Target, an SCP2 domain-containing protein from Pyrobaculum (possibly one domain of it): MFKPTQGWASGLCKNLQYEGAEGVFVIRAVNAPLEISKTGVLTLLLEFVGGKCSRALLAEGDQNGDYIIEGNYDVFMKIFEGSLPAFAAFALGKIRLVKGSLSRLADYMPLALAIVEEARRVAGYK

Starting binder, a nanobody numbered sequentially rather than by an antibody scheme: EVQLVESGGGLVQAGGSLRLSCVASGISISSHNLAWYRQPPGNERDWVATIYPSSTMYADSVKGRFTVSRDNAKNTLYLQMNSLEPEDTATYYCWDEKLMIWGQGTLVTVSS

Predicted structure:
Amino acid sequence: MFKPTQGWASGLCKNLQYEGAEGVFVIRAVNAPLEISKTGVLTLLLEFVGGKCSRALLAEGDQNGDYIIEGNYDVFMKIFEGSLPAFAAFALGKIRLVKGSLSRLADYMPLALAIVEEARRVAGYK
Amino acid sequence: EVQLVESGGGLVQAGGSLRLSCVASGISISSHNLAWYRQPPGNERDWVATIYPSSTMYADSVKGRFTVSRDNAKNTLYLQMNSLEPEDTATYYCWDEKLMIWGQGTLVTVSS
């Protein structure tokens, strides 16, 4: 079973780039099991500067950013294992934008897919 | 006004086949990522298949049985469903990823 760690977060950030990406992107997983998060909320923060991921943080609880995408922890796990595409999770309302511009998020959909692909690679999924 | 309208649903025996259509109006969908989803009675809506301009993806539960395709001249998305099972009973929806809109759905009932 995949368990997110700071090492995993730093690893996915290392090779992550997307032309024009700027700002702080936050992925907030709610209803996480206790062995994953004591608060039930686990947050991945990725900061982009000049199109490159410059910083990654995996943290308990809320983190602020320019874009915040929230969903249940089990939904994110299905995305990483490959049984639910990220675009489907968004279409079905299983993950949603809770902060930021929806029109700007649509421009970043290729970045969202790249984040998932890199997260899967670093976690060892094929 | 932009709309997606599904059709082709109905009652079919297990093992049978059915083809669903989704006609778009008000905009060309030729370059769009399009998808089929379904909602079984009393359950959440689930992803079925997605068509990109040059590739397709399928949920594991339908691989080898369902085929998604498009006809850009008719501005229409299709879902060919073969070897239908009672578990395929659902309302089927088409989705345009670029426009982020749903159709109204078409009901497929598969009897044993």
């Amino acid at each position: 079973m995949f368990k997110p760690t700071q090492g995993w977060a730093s690893g996915l950030c290392k090779n992550l780039q997307y032309e024009g990406a700027e700002g702080v992107f936050v992925i907030r997983a709610v209803n996480a099991p206790l062995e994953i998060s004591k608060t039930g909320v686990l947050t991945l923060l990725l900061e982009f500067v000049g199109g490159k991921c410059s910083r990654a943080l995996l943290a308990e609880g809320d983190q602020n950013g320019d874009y915040i995408i929230e969903g249940n922890y089990d939904v994110f796990m299905k995305i990483f294992e490959g049984s639910l595409p990220a675009f489907a999770a968004f279409a079905l309302g299983k993950i949603r934008l809770v902060k930021g511009s929806l029109s700007r998020l649509a421009d970043y959909m290729p970045l969202a897919l790249a984040i998932v692909e890199e997260a899967r690679r670093v976690a060892g999924y094929k | 006004e932009v709309q997606l309208v599904e059709s082709g649903g109905g009652l079919v025996q297990a093992g049978g086949s059915l083809r669903l259509s989704c006609v778009a109006s008000g905009i060309s969908i030729s370059s769009h990522n399009l998808a089929w989803y379904r909602q079984p009675p009393g359950n959440e809506r689930d992803w079925v298949a997605t068509i990109y301009p040059s590739s397709t993806m399928y949920a594991d539960s339908v691989k080898g049985r369902f085929t998604v395709s498009r006809d850009n001249a008719k501005n229409t998305l299709y879902l060919q469903m073969n070897s239908l099972e009672p578990e395929d009973t659902a309302t089927y929806y088409c989705w345009d990823e670029k426009l982020m809109i749903w159709g109204q759905g078409t009901l497929v009932t598969v009897s044993s």

The site is a largely nonpolar, mostly helical surface that includes target residues Phe87, Ala88, Ala91 and Leu92, with Pro85 and Lys94 in loops. Initially, the binder's Thr50, Tyr52 and Met57 (CDR2) and Glu97 (CDR3) surround Phe87, while Trp95 (CDR3) rests on Ala91. Its framework covers Pro85, Ala88, Ala91 and Leu92, and its Glu44 forms a salt bridge with Lys94.

All structures and binding effects here are computed, and none has been tested experimentally. Each step modifies the baseline, the best design up to that point.

## Step 1: Positions 52 and 57

The Y52G/M57I change is predicted to hurt binding. Both original side chains lie against the target's Phe87, and the variant has no reliable pose. Glycine removes a ring and isoleucine branches near the backbone, so either could disturb that packing.

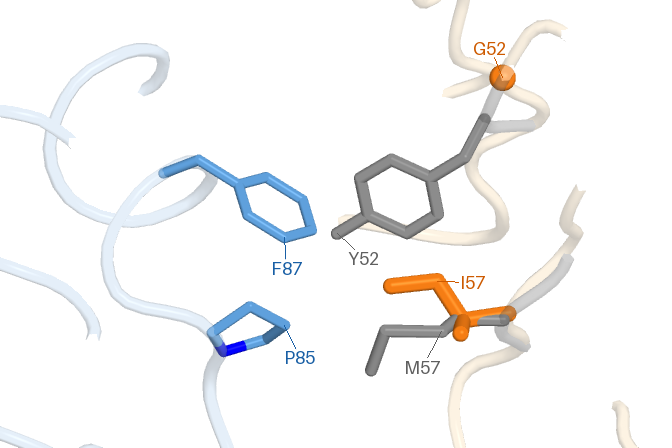
Y52G/M57I near target Pro85 and Phe87, with old side chains gray, new ones orange and target residues blue. The close-ups each come from a single predicted structure, whose polar contacts are dashed; the discussion ignores those that don't recur across predictions.

## Step 2: Positions 57 and 98

With M57L/K98N, the binder is predicted to rank far above the baseline, and it becomes the new one. Leu57 keeps the contact with target Phe87, while Asn98 meets target Ala106 where lysine had no stable partner. The binder's Asn33 (CDR1) gains a hydrogen bond to the Ala106 backbone, and its Tyr37 and Tyr52 reach Ala91 and Leu113, respectively. The broader interface may explain the gain, which cannot be assigned to either replacement.

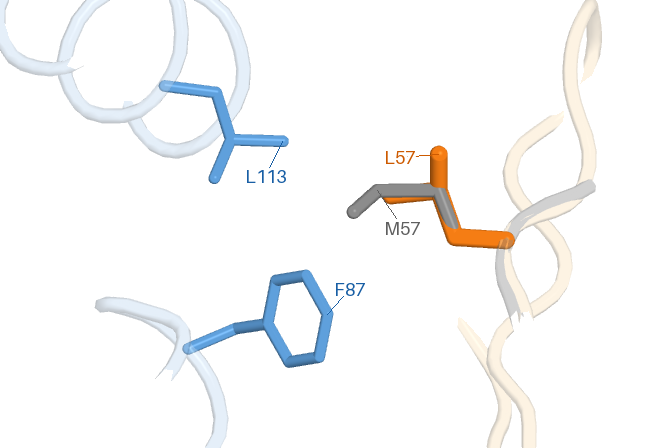
M57L beside target Phe87 and Leu113, with the old binder laid onto the new pose.

## Step 3: Position 50

Modeling T50V suggests better binding, and the replacement is carried forward. Both residues contact target Phe87. Valine resembles threonine in shape but has a methyl in place of the hydroxyl, which probably suits the nonpolar ring better.

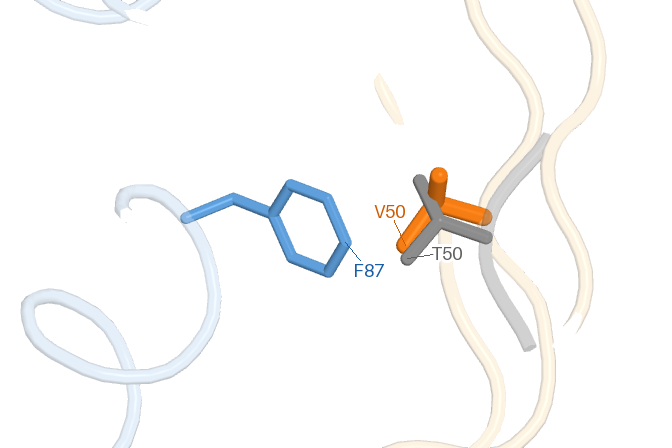
T50V beside target Phe87.

## Step 4: Positions 33 and 98

If we introduce N33R/N98V, we expect much looser binding. Arg33 preserves the hydrogen bond to the target's Ala106 backbone, but Val98 loses asparagine's contact with that residue. The lost contact or arginine's bulk and charge could be responsible.

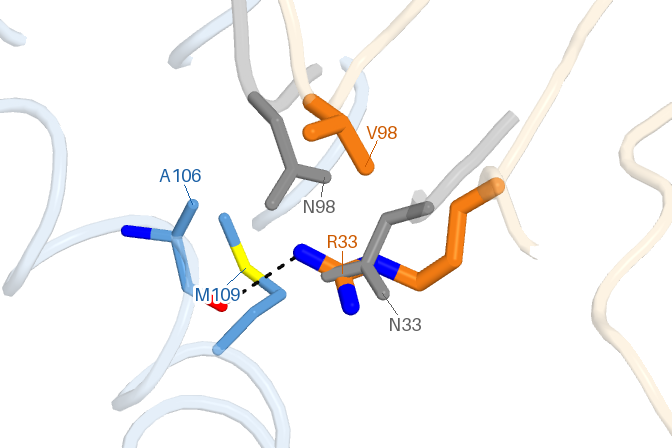
N33R/N98V near target Ala106 and Met109.

## Step 5: Positions 95 and 97

The W95Y/E97L change is predicted to hurt binding severely. In the baseline, Trp95 covers target Ala91 and Glu97 lies against target Met109. The variant cannot be placed with confidence, leaving it unclear whether the smaller ring or the loss of the acid matters more.

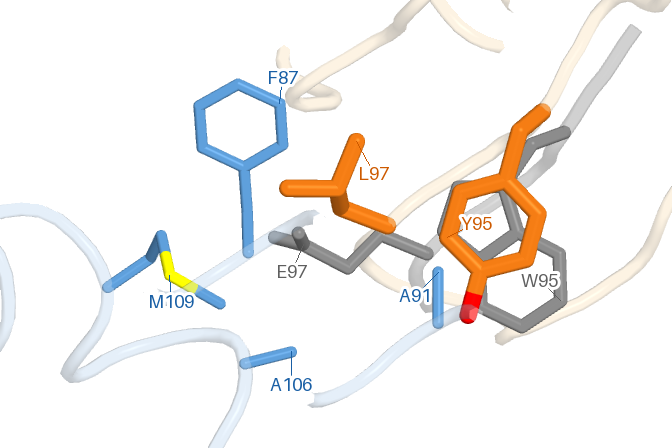
W95Y/E97L near target Phe87, Ala91, Ala106 and Met109.

## Step 6: Positions 57 and 100

With L57V/M100N, the predicted rank falls far below the baseline. Leu57 and Met100 (CDR3) had contacted target Phe87 and Phe90, respectively, and no dependable pose remains. Valine may be too short, and asparagine too polar, for these aromatic partners.

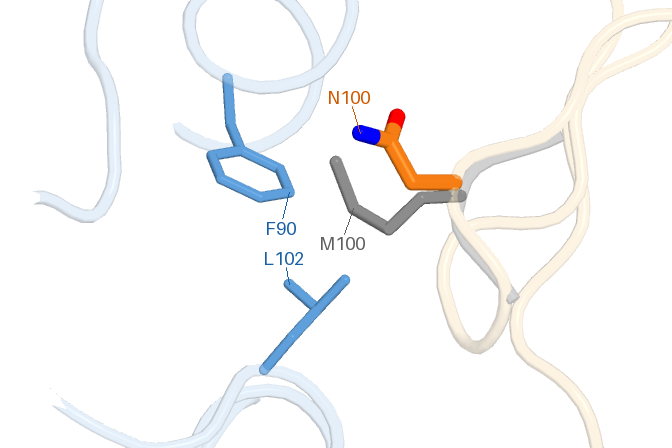
M100N near target Phe90 and Leu102.

## Step 7: Position 97

Modeling E97Y suggests essentially unchanged binding, so Glu97 stays. Tyrosine retains the contact with target Met109, adds Phe87 and Ala91, and hydrogen-bonds to the Phe87 backbone. The binder's Asn33 and Tyr52 also reach Met109 and Pro110, respectively. These additions bring no evident benefit, although the acid appears dispensable.

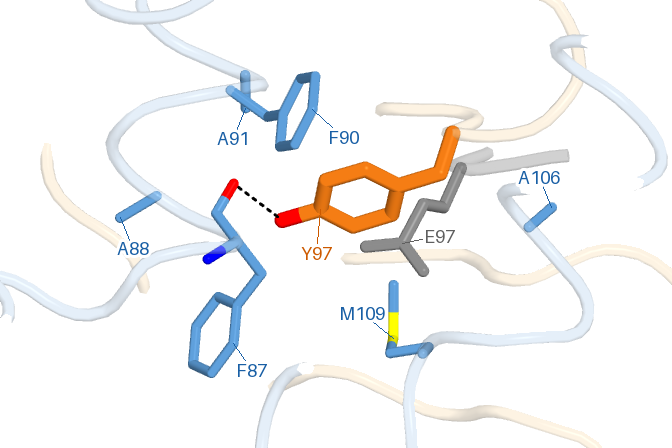
E97Y among target Phe87, Phe90, Ala91 and Met109.

## Step 8: Positions 33 and 95

If we introduce N33V/W95F, much weaker binding is expected. Valine's side chain cannot hydrogen-bond, and the link to the target's Ala106 backbone disappears. Phe95 still covers Ala91, but the binder's Glu97 loses Met109. Either loss could contribute.

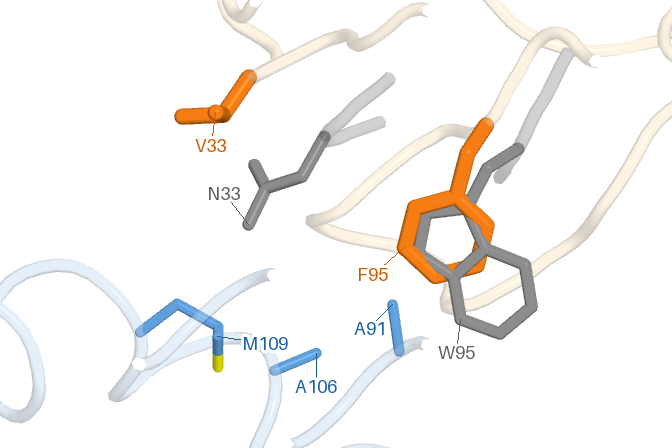
N33V/W95F near target Ala91, Ala106 and Met109.

## Step 9: Positions 52 and 57

The Y52R/L57V change carries a large predicted penalty. Tyr52 and Leu57 had rested on target Leu113 and Phe87, and the variant's placement is uncertain. A charge beside nonpolar residues and a shorter side chain at 57 are both plausible causes.

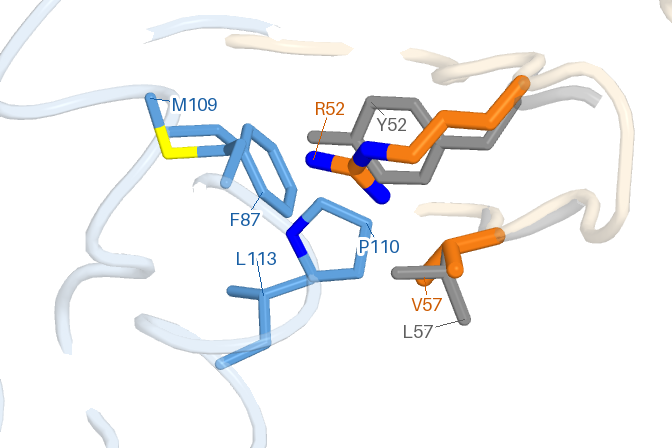
Y52R/L57V laid onto the earlier pose, near target Phe87, Met109 and Leu113.

## Step 10: Positions 52 and 98

With Y52F/N98I, the binder likely ranks far below the baseline in modeled binding. The original residues contact target Leu113 and Ala106, whereas the variant yields no trustworthy pose. Both replacements remove polar groups, and this step alone cannot separate them.

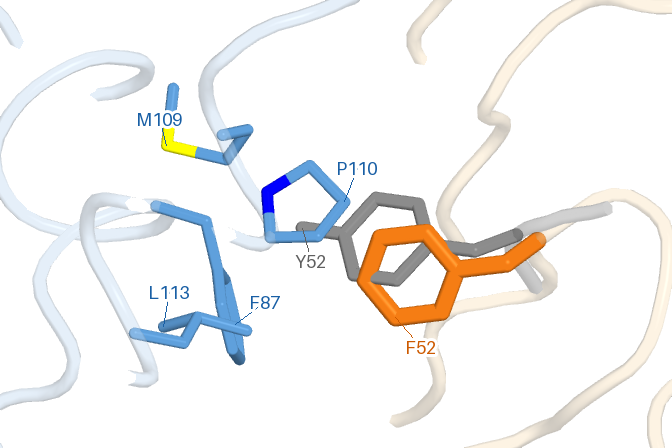
Y52F laid onto the earlier pose, near target Met109, Pro110 and Leu113.

## Step 11: Position 52

Modeling Y52F alone suggests poorer binding. Phenylalanine keeps target Leu113 and adds Met109, so the contacts do not explain why losing the hydroxyl is costly. The decline is milder than in step 10, implying that N98I does additional harm there.

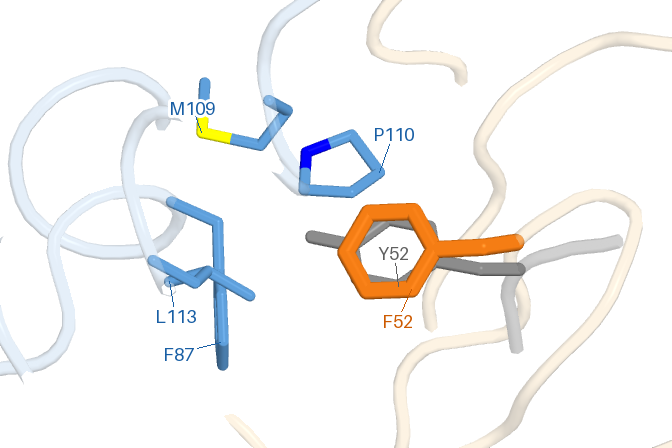
Y52F beside target Met109 and Leu113.

## Step 12: Positions 52 and 95

If we introduce Y52F/W95L, we expect far looser binding. Phe52 makes the same contacts as in step 11, but Leu95 only grazes target Ala91. The binder's Met100 now reaches Ala91, while its Glu97 loses Met109. The extra penalty points to W95L, perhaps because leucine cannot match tryptophan's broad face.

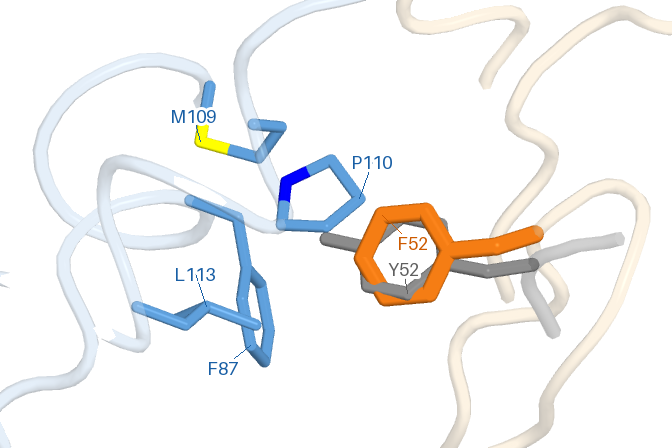
Y52F near target Phe87, Met109 and Leu113.

## Step 13: Positions 33 and 50

The N33W/V50E change is predicted to impair binding greatly, and no credible pose emerges. A bulky ring replaces the small amide bonded to the target's Ala106 backbone, and a charge replaces the valine against Phe87. Either could be disruptive.

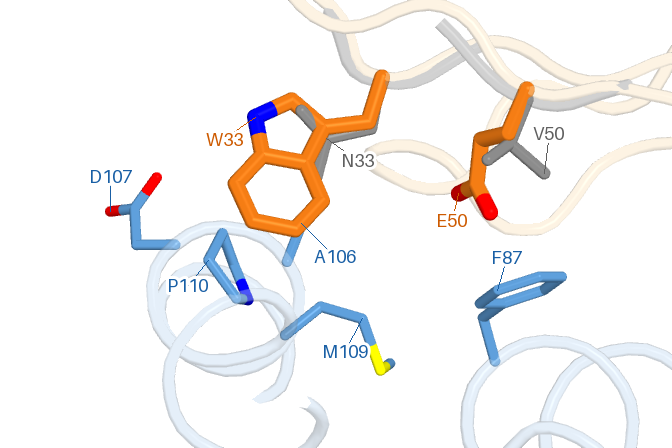
N33W/V50E laid onto the earlier pose, near target Phe87 and Ala106.

## Step 14: Positions 57 and 98

With L57E/N98K, the computed rank drops far below the baseline. Both positions, previously against target Phe87 and Ala106, become charged, and the pose is unresolved. Neither nonpolar partner offers a countercharge, which may account for the result.

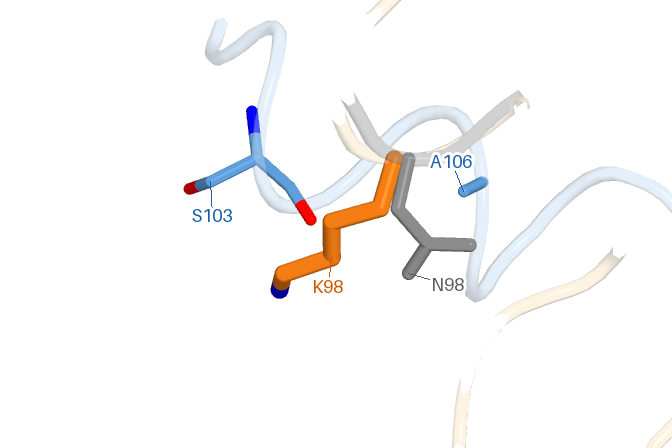
N98K laid onto the earlier pose, near target Ser103 and Ala106.

## Step 15: Position 52

Modeling Y52K suggests much poorer binding. This replacement alone is enough to leave the binder without a reliable pose. A flexible, charged lysine is probably a poor substitute for the ring resting on target Leu113.

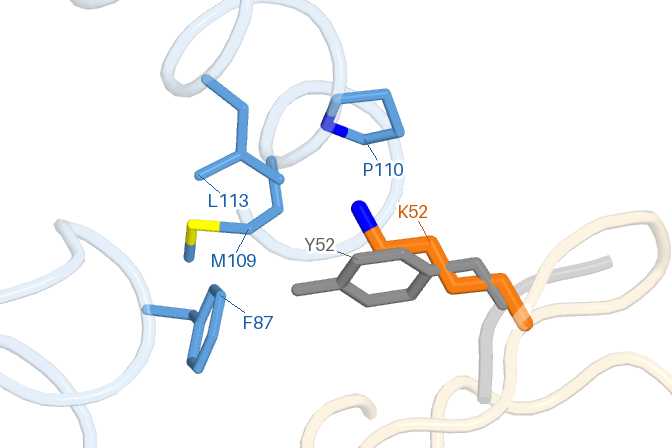
Y52K laid onto the earlier pose, near target Met109, Pro110 and Leu113.

## Step 16: Positions 52 and 95

If we introduce Y52I/W95L, looser binding is predicted. Ile52 only brushes target Met109, Pro110 and Leu113, and Leu95 scarcely reaches Ala91. The binder's Asn33, Leu57 and Met100 gain contacts with Met109, Leu113 and Ala91, respectively. This may partly compensate, since the penalty is smaller than in step 12.

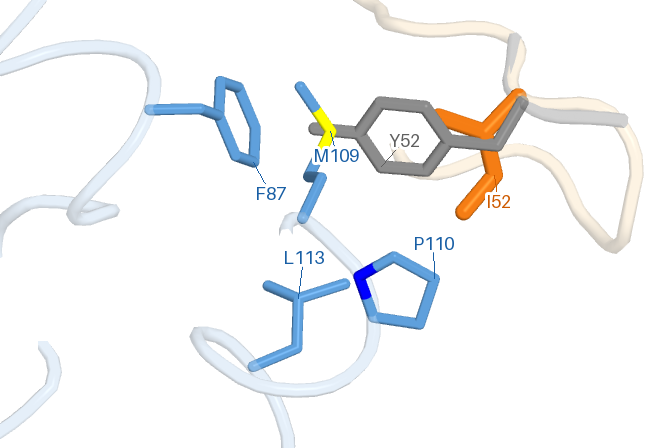
Y52I near target Met109, Pro110 and Leu113.

## Step 17: Positions 57 and 98

The L57Q/N98K change is expected to hurt binding badly. The pose shifts: Gln57 leaves target Phe87 for Pro85 and a hydrogen bond to the Gly82 backbone, while Lys98 merely skims Ala106 and Asp107. The binder's Asn33 and Ala35 now meet Phe87, and its Val50 meets Pro85. These contacts apparently cannot offset losing Asn33's hydrogen bond, Glu44's salt bridge and Trp47's hold on Phe87.

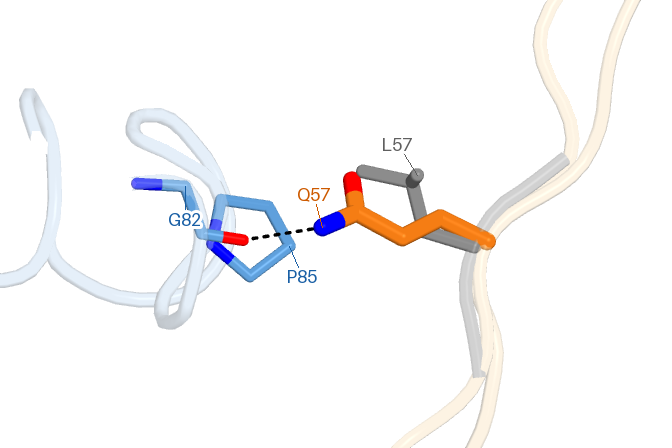
L57Q near target Gly82 and Pro85, with the old binder laid onto the new pose.

## Step 18: Positions 33 and 50

With N33M/V50E, the binder is predicted to rank far below the baseline, with no convincing pose. Methionine lacks the amide for bonding to the target's Ala106 backbone, and glutamate again replaces valine beside Phe87. Sharing V50E with step 13 makes that charge suspect, although both variants also lose Asn33.

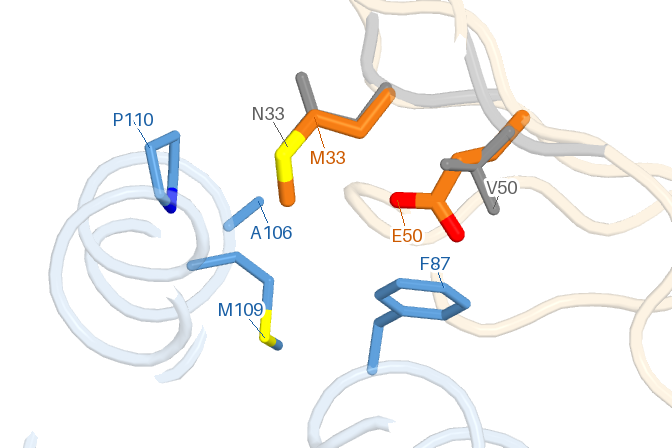
N33M/V50E laid onto the earlier pose, near target Phe87 and Ala106.

## Step 19: Positions 55 and 100

Modeling S55L/M100I suggests better binding, and both replacements are kept. Leu55 (CDR2) lightly touches target Leu113, where serine had no lasting contact. Ile100 maintains methionine's contact with target Phe90, which the binder's Trp95 now also reaches. Added nonpolar packing is a plausible cause, though neither replacement is tested alone.

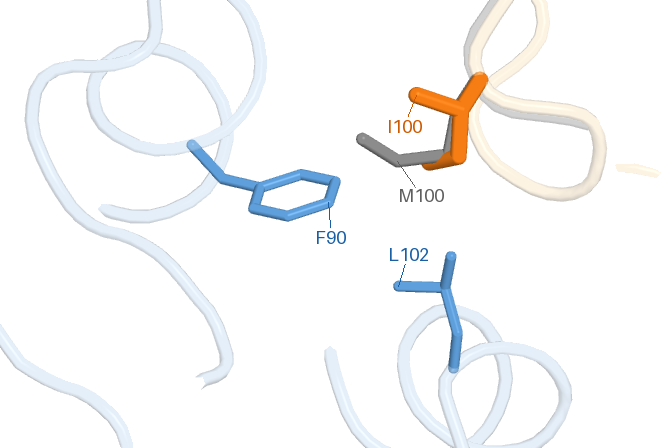
M100I near target Phe90 and Leu102.

## The final design and the target's preferences

The best design carries T50V/S55L/M57L/K98N/M100I. It has a confidently modeled interface and is predicted to bind far better than the starting nanobody.

Final sequence: EVQLVESGGGLVQAGGSLRLSCVASGISISSHNLAWYRQPPGNERDWVAVIYPSLTLYADSVKGRFTVSRDNAKNTLYLQMNSLEPEDTATYYCWDENLIIWGQGTLVTVSS

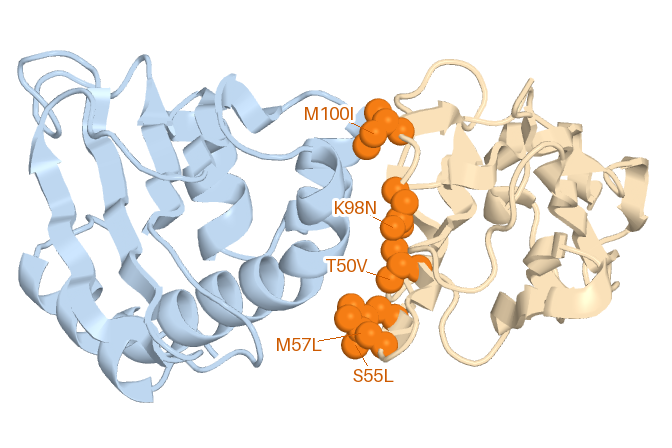
The final complex, with the target pale blue, the binder pale orange and side chains that differ from the start as orange spheres.

The predictions favor nonpolar side chains around the target's two phenylalanines: binder Val50 and Leu57 at Phe87, and Ile100 and Trp95 at Phe90, with Trp95 also covering Ala91. Tyrosine is the preferred residue tested at 52, facing target Met109 in the final model. Near target Ala106, small amides fare best, with Asn33 bonding to the backbone and Asn98 lying alongside. Position 97 accepts glutamate or tyrosine. The framework, never varied, contributes Tyr37, Arg45, Trp47 and Trp102 across the target's Pro85 to Leu92 stretch, plus the Glu44 salt bridge to Lys94.

The predictions disfavor charge at binder positions 50, 52 and 57, smaller residues at 95, and replacing either asparagine. Apart from position 52, these cautions rest on paired replacements. Additional contacts alone, as E97Y and Y52F show, do not ensure better predicted binding.